Editing an antibody Fv against a DUF465 domain-containing protein

The target is a DUF465 domain-containing protein from Alphaproteobacteria: MSHVPHELSEALPDLASRLAERRREDPRLARLSDDYHVLNREIHRAETNVQPMEDLALEALKKKRLALLDEIRGMLAA

The starting Fv, with each chain numbered sequentially: VH: EVQLQQSGAELVRAGSSVKMSCKASGYIFLVFGMNWVKQRPGQGLEWIGYINPSNGDTKYNEKFKGKTTLTVDKSSSTAYMQLRSLTSEDSAVYFCARSEIPFFGSALDYWGQGTTLTVSS VL: DIQMTQTTSSLSASLGDRVTISCRASQDISVFLNWYQQKPDGTVSLLIYYADRLHSGVPSRFSGSGSGTDYSLTISNLEQEDIATYFCQQSKSYPRTFGGGTKLEIK

Computed backbone of the complex, before any changes:
């Protein structure tokens, strides 16, 4: 399995175990975590030319990934 | 400003087909899903399906499989819905509505104005 | 399919009132519940997503609550522009399904 950068465990290293436990209790957090994974895979495929994408579209997806990460971080801090 | 501009009202005969359009502006078309919703007079709303504009992938409500084809034209930022074998049951207002692609079928955050379809026998 | 039920089909209230509209799912939808407003001219707008999150530009007098199968939309300090039909919609599973709508009128 090839390495995919920006996984949640890499992006939130101090919170990875809390995320794993909290997502079993919080369906919203579980949904957001799953969405992050899907989005990150799509970005990775575009960056490695498996499914090439226009620069503006890729930039927009990266902004969505950051916003989603911030929301997950915020939910874990509460 | 996000806008979804739908094509004009249609009056068509039963048994024929119709193709209506939804032109998107004010955002990057390829990074949001496009959904279609049916509303019959005095009735609630029915989700028809969606299309991912970046790759053409679709998801249909089983009720509308065989009736409906969803497509996009990336160069014009336009989504299309074709309905075939029309009956009076297809007379309705049809909306296009946008959703986040990573959130397949998430909230429909912006809606078109609707296209009224009238099917005559 | 998950059935969404809004038992109140129409509702009448006065300007300035607090109004609550109910929505029930036939099974647990885990807060994946959206609210939409349809104005008399047919225009549809998103109000609330994830049961309680306000969409951008929606006045704070709108709020959502609920979990599991039972959800509600509350409008505080009712205004003339709130005359509309309100629909709930689940996004837990496919197909996406809507409640039958609650028509709000101001007397």
């Amino acid at each position: 399995m090839s390495h995919v950068p920006h996984e949640l465990s890499e992006a939130l290293p101090d919170l990875a175990s809390r995320l794993a436990e909290r997502r079993r209790e919080d369906p919203r957090l579980a949904r957001l975590s799953d969405d992050y994974h899907v989005l990150n895979r799509e970005i990775h495929r575009a960056e490695t030319n498996v499914q090439p994408m226009e620069d503006l579209a890729l930039e927009a997806l990266k902004k969505k990934r950051l916003a989603l990460l911030d929301e997950i971080r915020g939910m874990l801090a509460a | 400003e996000v806008q979804l501009q739908q094509s004009g009202a249609e009056l068509v005969r039963a048994g024929s087909s119709v193709k209506m359009s939804c032109k998107a502006s004010g955002y990057i078309f390829l990074v949001f899903g496009m959904n279609w919703v049916k509303q019959r007079p005095g009735q609630g709303l029915e989700w028809i399906g969606y299309i991912n504009p970046s790759n053409g992938d679709t998801k249909y409500n089983e009720k509308f499989k065989g009736k409906t084809t969803l497509t996009v034209d990336k160069s014009s930022s336009t989504a299309y819905m074709q309905l075939r074998s029309l009956t009076s049951e297809d007379s309705a207002v049809y909306f296009c509505a946008r959703s986040e692609i990573p959130f397949f079928g998430s909230a429909l955050d912006y809606w078109g104005q609707g296209t009224t379809l009238t099917v005559s026998s | 399919d998950i059935q969404m039920t809004q038992t109140t089909s129409s509702l009448s209230a006065s300007l300035g009132d607090r109004v609550t509209i109910s929505c029930r799912a036939s099974q647990d939808i885990s807060v994946f519940l959206n609210w939409y407003q349809q104005k008399p001219d047919g225009t549809v707008s998103l109000l609330i997503y994830y049961a309680d999150r306000l969409h951008s530009g929606v006045p704070s007098r709108f709020s959502g609550s609920g979990s599991g199968t039972d959800y509600s939309l509350t409008i505080s300090n009712l205004e003339q522009e709130d005359i509309a039909t309100y629909f709930c919609q689940q996004s837990k599973s496919y197909p996406r399904t809507f409640g039958g709508g609650t028509k709000l009128e101001i007397k």

All the structures and outcomes described here come from computer prediction, not measurement, and real binding may differ.

The first round makes two heavy-chain edits, H:I28W in CDR-H1 and H:F103H in CDR-H3, and the result is a predicted loss against the starting design. One puts a bulky indole in place of a branched aliphatic side chain, and the other makes an aromatic ring smaller and more polar. Neither design settles into a trustworthy position on the target, so contacts cannot tell us which edit is responsible. The starting design remains the incumbent, the best so far and the one that receives the next edit.

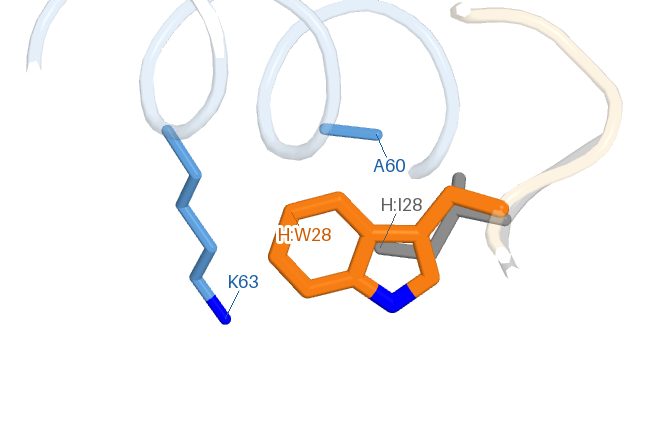
H:I28W near target Ala60 and Lys63, with the old binder laid onto the new pose, the old side chain in gray, the new one in orange and target residues in blue. Throughout, dashed lines are the polar contacts of just the one model drawn; the description keeps to bonds found in a majority of the models.

Round 2 tries H:E100D in CDR-H3, with essentially no predicted change. Aspartate keeps the negative charge on a side chain one methylene shorter. The glutamate had no dependable placement, while H:Asp100 just grazes target Lys64. An acid is a sensible neighbor for a lysine, but no salt bridge appears, and the edit is dropped.

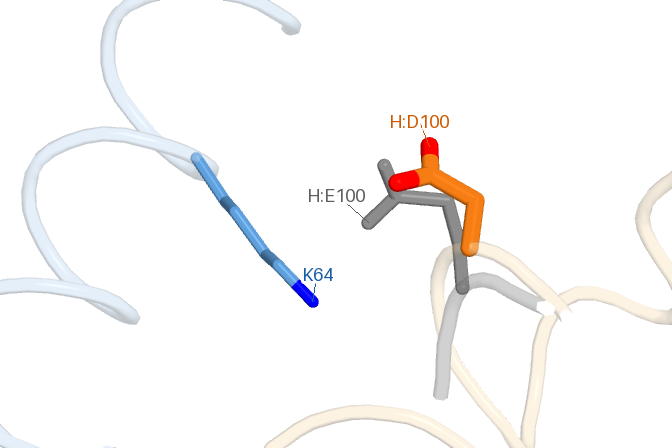
H:E100D, shown with target Lys64.

In round 3, L:F32L in CDR-L1 comes out level with the incumbent. The position stays hydrophobic but gives up its flat ring. With the docking uncertain both before and after, this says little about whether the ring matters, and L:Phe32 stays.

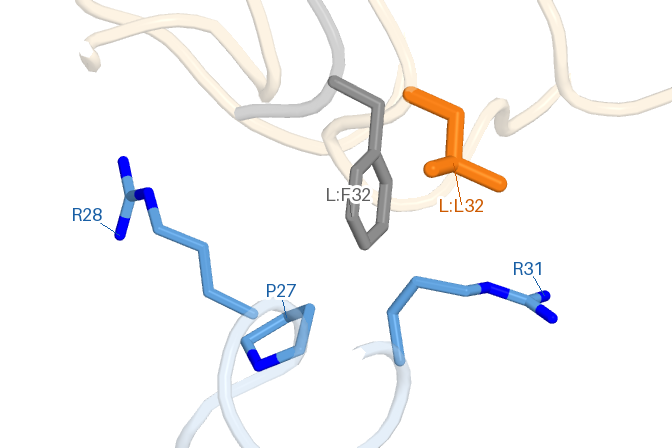
L:F32L, shown with target Pro27, Arg28 and Arg31.

Round 4 pairs H:I28M with L:Y50R in CDR-L2 and gives a predicted loss. Methionine is a flexible, unbranched substitute for isoleucine, whereas arginine puts a positive charge where there was a neutral ring. The charge is the more drastic change, but there is no reliable complex to inspect and the two effects cannot be separated. Neither edit is kept.

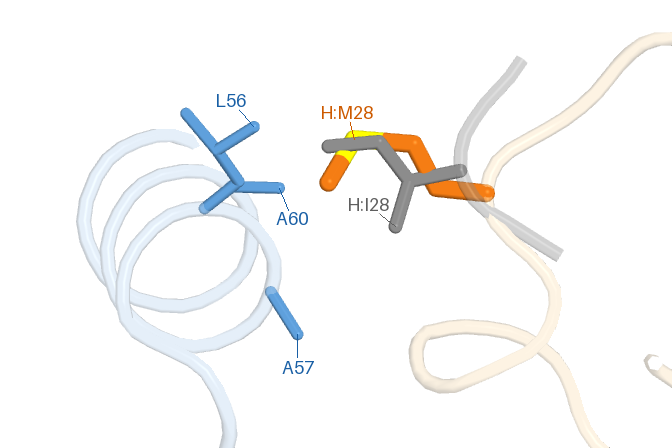
H:I28M, shown with target Leu56, Ala57 and Ala60.

Round 5 combines H:I101P in CDR-H3 with L:K92F in CDR-L3, and the prediction hardly moves. A proline directly before H:Pro102 should restrict the heavy-chain loop, while the phenylalanine replaces a light-chain charge with a hydrophobic ring. The Fv still finds no well-defined place on the target, and the incumbent stands.

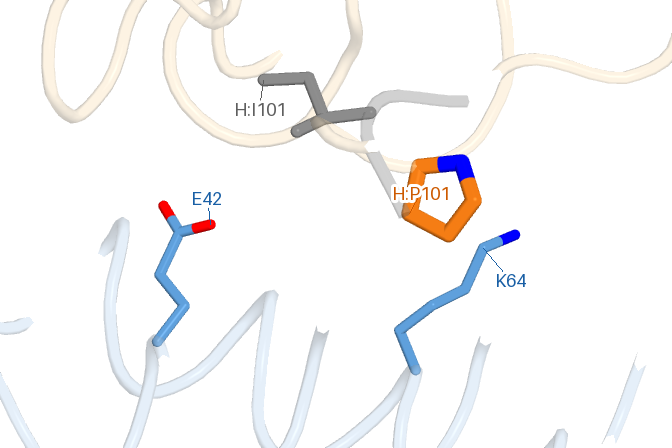
H:I101P, shown with target Glu42 and Lys64.

Round 6 brings L:R53K in CDR-L2 together with L:K92Y, for another draw. The old residues could not be placed with confidence, but the new ones can. L:Tyr92 makes a hydrogen bond through backbone to target Arg31, and L:Lys53 lies close to target Arg28, putting like charges side by side. The favorable and unfavorable contacts may offset each other. The edits are set aside, though they suggest that the light chain faces a basic patch.

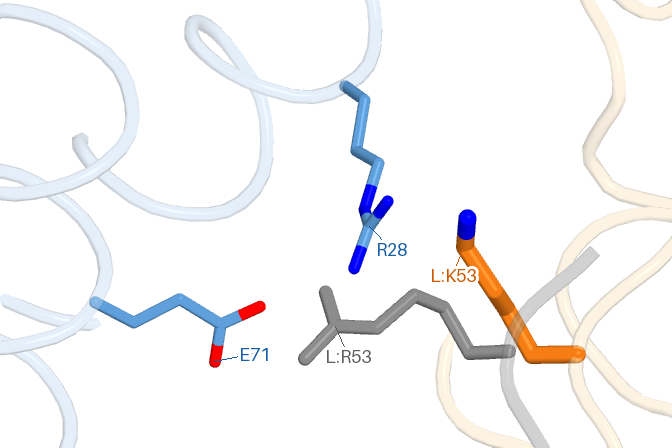
L:R53K, shown with target Arg28 and Glu71.

The edits in round 7 are H:F103T and L:F32D, and together they are predicted to be neutral. Two rings with no settled contacts give way to small polar side chains. L:Asp32 forms a salt bridge with target Arg31, while H:Thr103 only brushes target Arg31, Asp35 and Val38. The charge pairing is reasonable, but it may do no more than make up for the hydrophobic surface removed. Both phenylalanines are retained.

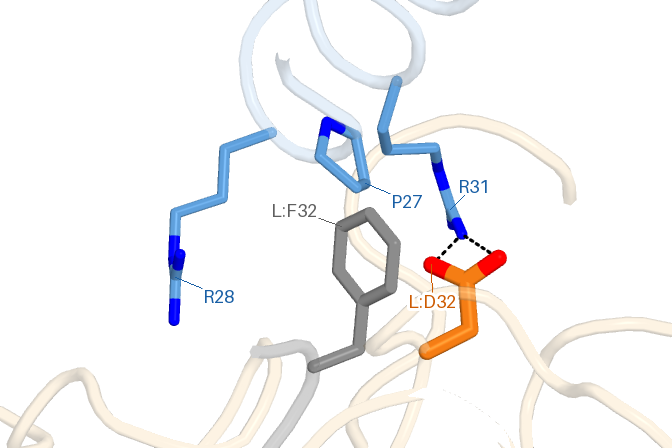
L:F32D, shown with target Pro27, Arg28 and Arg31.

Round 8, H:P102I in CDR-H3 with L:S30G in CDR-L1, brings neither a predicted gain nor a loss. Both edits should loosen their loops, one by removing a proline and the other by introducing a glycine. The binding arrangement is as unresolved as before, so there are no contacts to interpret, and the incumbent is unchanged.

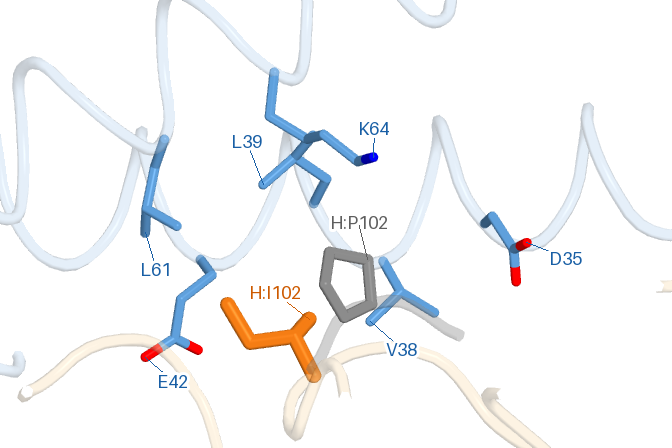
H:P102I, shown with target Asp35, Val38, Leu39, Glu42, Leu61 and Lys64.

Round 9 turns to CDR-H2 with H:N55Y, and the outcome is flat. Where the asparagine had no reliable position, the larger tyrosine skims target Glu42, Arg45, Ala46 and Met53. A ring generally contributes most when it is buried, and these glancing contacts probably bury too little. The edit is not carried forward.

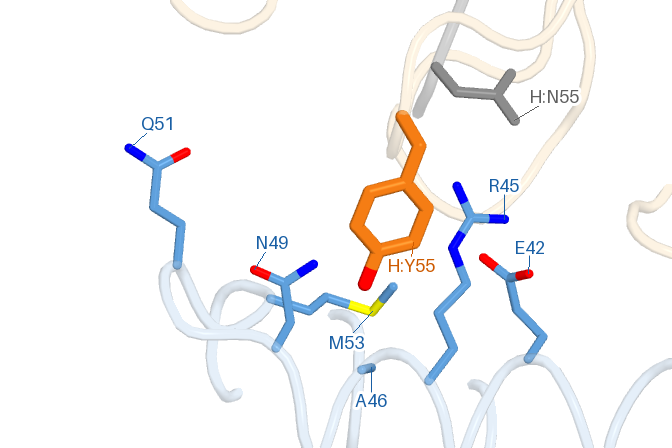
H:N55Y, shown with target Glu42, Arg45, Ala46, Asn49, Gln51 and Met53.

With H:F103Y and L:S30D, round 10 also finishes about even. The edits add a hydroxyl to the CDR-H3 ring and a negative charge to CDR-L1. Neither can be assigned a partner because the complex remains poorly defined, and both are discarded.

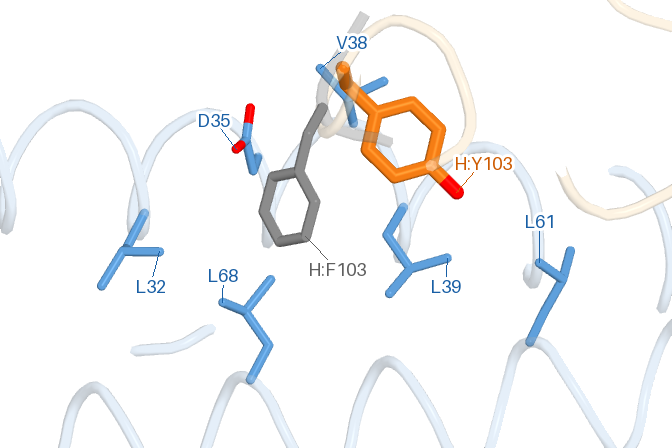
H:F103Y, shown with target Leu32, Asp35, Val38, Leu39, Leu61 and Leu68.

Round 11 trims two side chains, H:V31A in CDR-H1 and H:P102G, to no appreciable predicted effect. Starting from an uncertain placement, H:Ala31 now has a backbone hydrogen bond with target Lys64, while H:Gly102 makes no lasting contact. A bond of that kind need not depend on the alanine side chain. The incumbent keeps its valine and proline.

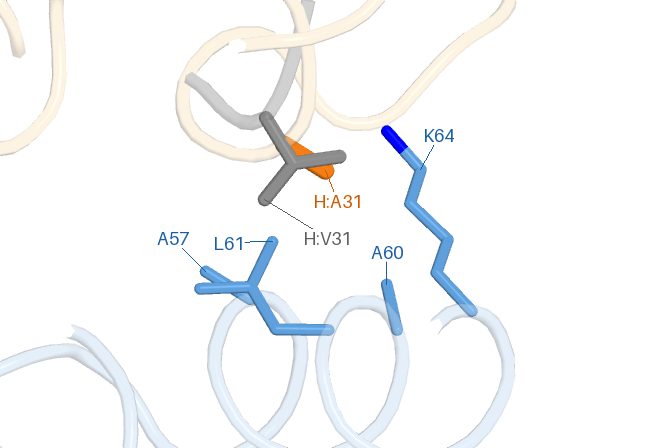
H:V31A, shown with target Ala57, Ala60, Leu61 and Lys64.

Round 12 makes the single edit H:G105M in CDR-H3, a predicted gain. The glycine version had no credible docked position, and the new design has one, yet H:Met105 itself only grazes target Arg31. So light a contact hardly explains the result. Replacing glycine narrows the conformations a backbone can take, and my inference is that the edit helps organize the loop and present its neighbors to the target. This design becomes the incumbent.

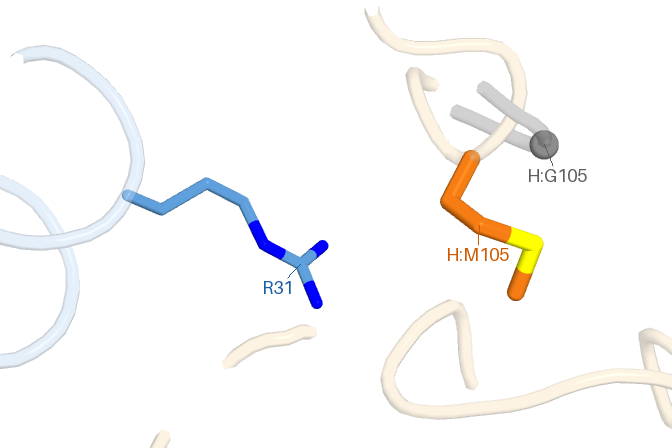
H:G105M, shown with target Arg31.

Round 13 tries H:N55T on that background and leaves the prediction much where it was. The asparagine has no persistent target contact, whereas the threonine rests against Gln51 in a target loop. As with the tyrosine earlier, an added contact here brings no evident benefit, which suggests that the position is peripheral. H:Asn55 stays.

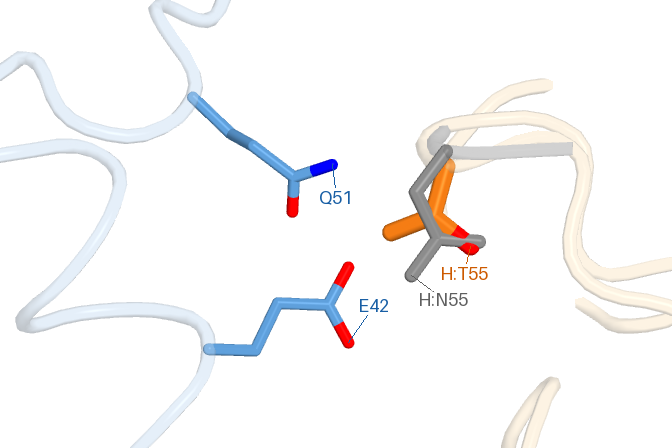
H:N55T, shown with target Glu42 and Gln51, with the old binder laid onto the new pose.

In round 14, H:E100I produces a large predicted loss. In the incumbent, H:Glu100 forms a salt bridge with target Lys64. With isoleucine that pairing is gone, and the complex no longer has a well-defined arrangement. A short, branched hydrocarbon offers nothing to the lysine's charged tip, so it seems to remove an anchoring interaction without supplying a substitute. The edit is rejected.

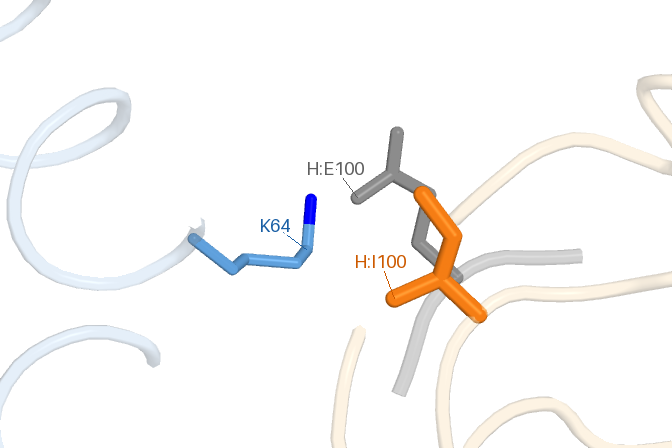
H:E100I, shown with target Lys64.

Round 15 combines H:E100L with H:F103Y, and this is a predicted loss as well. The incumbent has the salt bridge to target Lys64, and its H:Phe103 lies against target Asp35, while the variant cannot be placed reliably. Since H:F103Y was part of a neutral pair in round 10 and isoleucine at H:100 was costly by itself, the leucine is the likelier cause, although it is not tested alone. The incumbent holds.

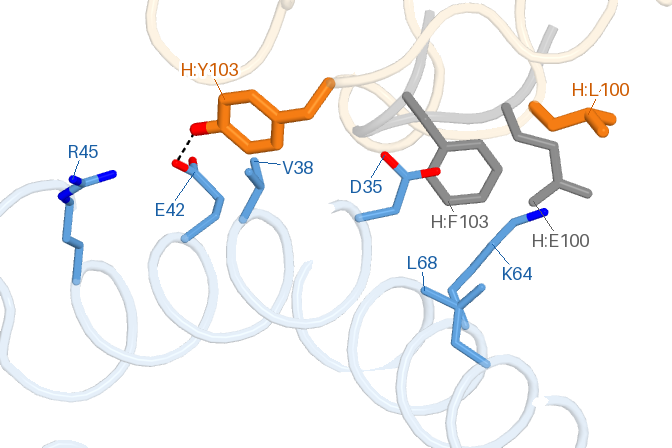
H:F103Y and H:E100L, shown with target Asp35, Val38, Glu42, Arg45, Lys64 and Leu68.

Round 16 pairs H:I28M with L:Y50E and yields a large predicted gain. H:Ile28 made only faint contact with target Leu56 and Ala60, whereas H:Met28 settles against Leu56, Ala57 and Ala60, a nonpolar stretch of helix to which a flexible side chain can mold itself. L:Tyr50 simply leaned on target Arg28, but L:Glu50 makes a salt bridge and a backbone hydrogen bond with it. L:Arg53 also comes to lie against that arginine.

It is worth comparing this with round 4, where the same methionine came with arginine at L:50 and the pair lost ground. The contrast suggests that the sign of the charge facing target Arg28 matters. The backgrounds differ at H:105, however, and neither edit is isolated, so the gain belongs to the pair. Both enter the incumbent.

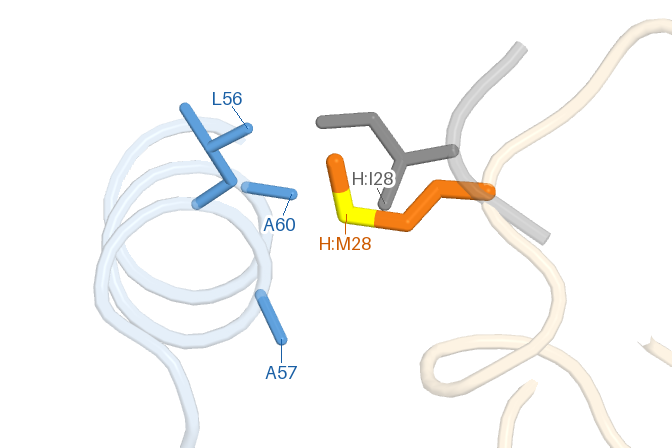
H:I28M, shown with target Leu56, Ala57 and Ala60.

Round 17 introduces H:E100W and L:S30A, and a predicted gain follows. H:Trp100 gives up the glutamate's salt bridge, but it lies against target Lys64 and Leu68 and makes a backbone hydrogen bond with Lys64. L:Ala30 sits against target Pro27 just as the serine did. Elsewhere, H:Ile101 picks up target Leu39, H:Met28 lets go of target Ala60, and L:Arg53 loses its packing against target Arg28.

Why might tryptophan be accommodated where isoleucine and leucine were not? Its broad ring can cover the hydrocarbon stem of the lysine and reach the neighboring leucine, and an aromatic face is a better companion for a positive charge than an aliphatic group is. The interface strengthened in round 16 may also depend less on the salt bridge. These are inferences, and the alanine may contribute too. Both edits are carried forward.

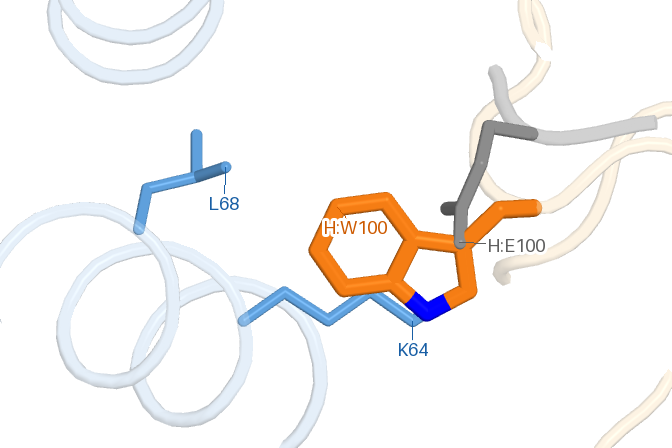
H:E100W, shown with target Lys64 and Leu68.

Round 18 tests H:D57E in CDR-H2, which is a tie in the prediction. The longer acid brushes target Gln51 as lightly as the aspartate did, and H:Phe104 loses its contact with target Leu39. The extra reach finds no new partner, and the incumbent is retained.

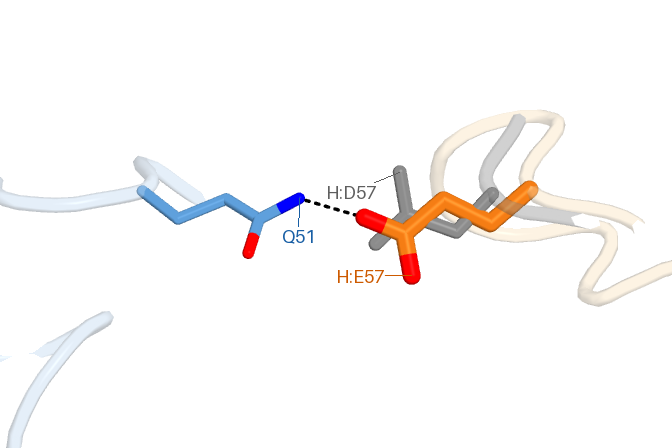
H:D57E, shown with target Gln51.

The best design overall is therefore the one from round 17, carrying H:I28M, H:E100W, H:G105M, L:S30A and L:Y50E. It represents a large predicted gain over the start, although its modelled interface is only moderately certain.

Its sequence is: VH: EVQLQQSGAELVRAGSSVKMSCKASGYMFLVFGMNWVKQRPGQGLEWIGYINPSNGDTKYNEKFKGKTTLTVDKSSSTAYMQLRSLTSEDSAVYFCARSWIPFFMSALDYWGQGTTLTVSS VL: DIQMTQTTSSLSASLGDRVTISCRASQDIAVFLNWYQQKPDGTVSLLIYEADRLHSGVPSRFSGSGSGTDYSLTISNLEQEDIATYFCQQSKSYPRTFGGGTKLEIK

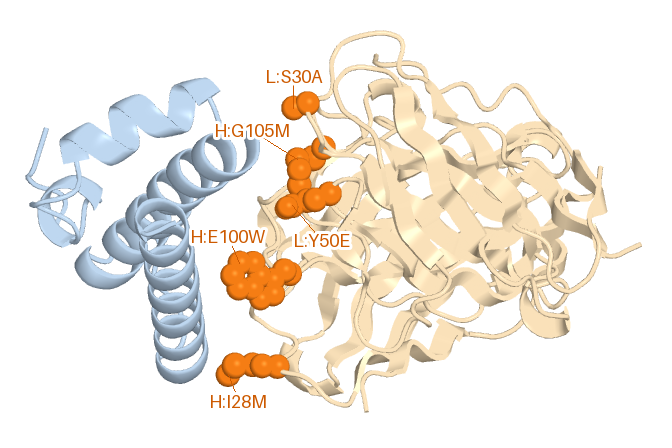
The whole final complex, with the target in pale blue, the binder in pale orange and the side chains that differ from the start as orange spheres.

What the predictions favor for this target is a hydrophobic heavy-chain surface laid across its helices, with acidic light-chain residues beside it. In CDR-H1, H:Met28 meets target Leu56, H:Leu30 meets Ala57, and H:Val31 covers Ala57, Ala60 and Leu61. Target Lys64 is the focus, surrounded by H:Val31, H:Phe32, H:Trp100 and H:Ile101 and held by backbone hydrogen bonds. In CDR-H3, H:Ile101, H:Phe103 and H:Phe104 converge on target Leu39, with H:Phe103 extending to Val38 and Glu42 and H:Phe104 to Asp35 and Leu68. Nonpolar and aromatic side chains suit these places, though several are supported only by their modelled contacts. H:100 is best served by tryptophan or an acid, and methionine is preferred to glycine at H:105, probably for the shape of the loop.

On the light-chain side, the predictions favor complementing the target's arginines. L:Glu50 and L:Asp52 form salt bridges with target Arg28, which L:Val31 also flanks, and L:Ser91 and L:Lys92 make backbone hydrogen bonds with target Arg31. A small residue at L:30 and the ring of L:Phe32 fit against target Pro27. L:Arg53 is a compromise, paired with target Glu71 but close to the like charge of Arg28. The edits tried in CDR-H2 offer little. The things to avoid are an aliphatic side chain at H:100 and, more tentatively because they were tried only in pairs, a positive charge at L:50 and the combination of tryptophan at H:28 with histidine at H:103.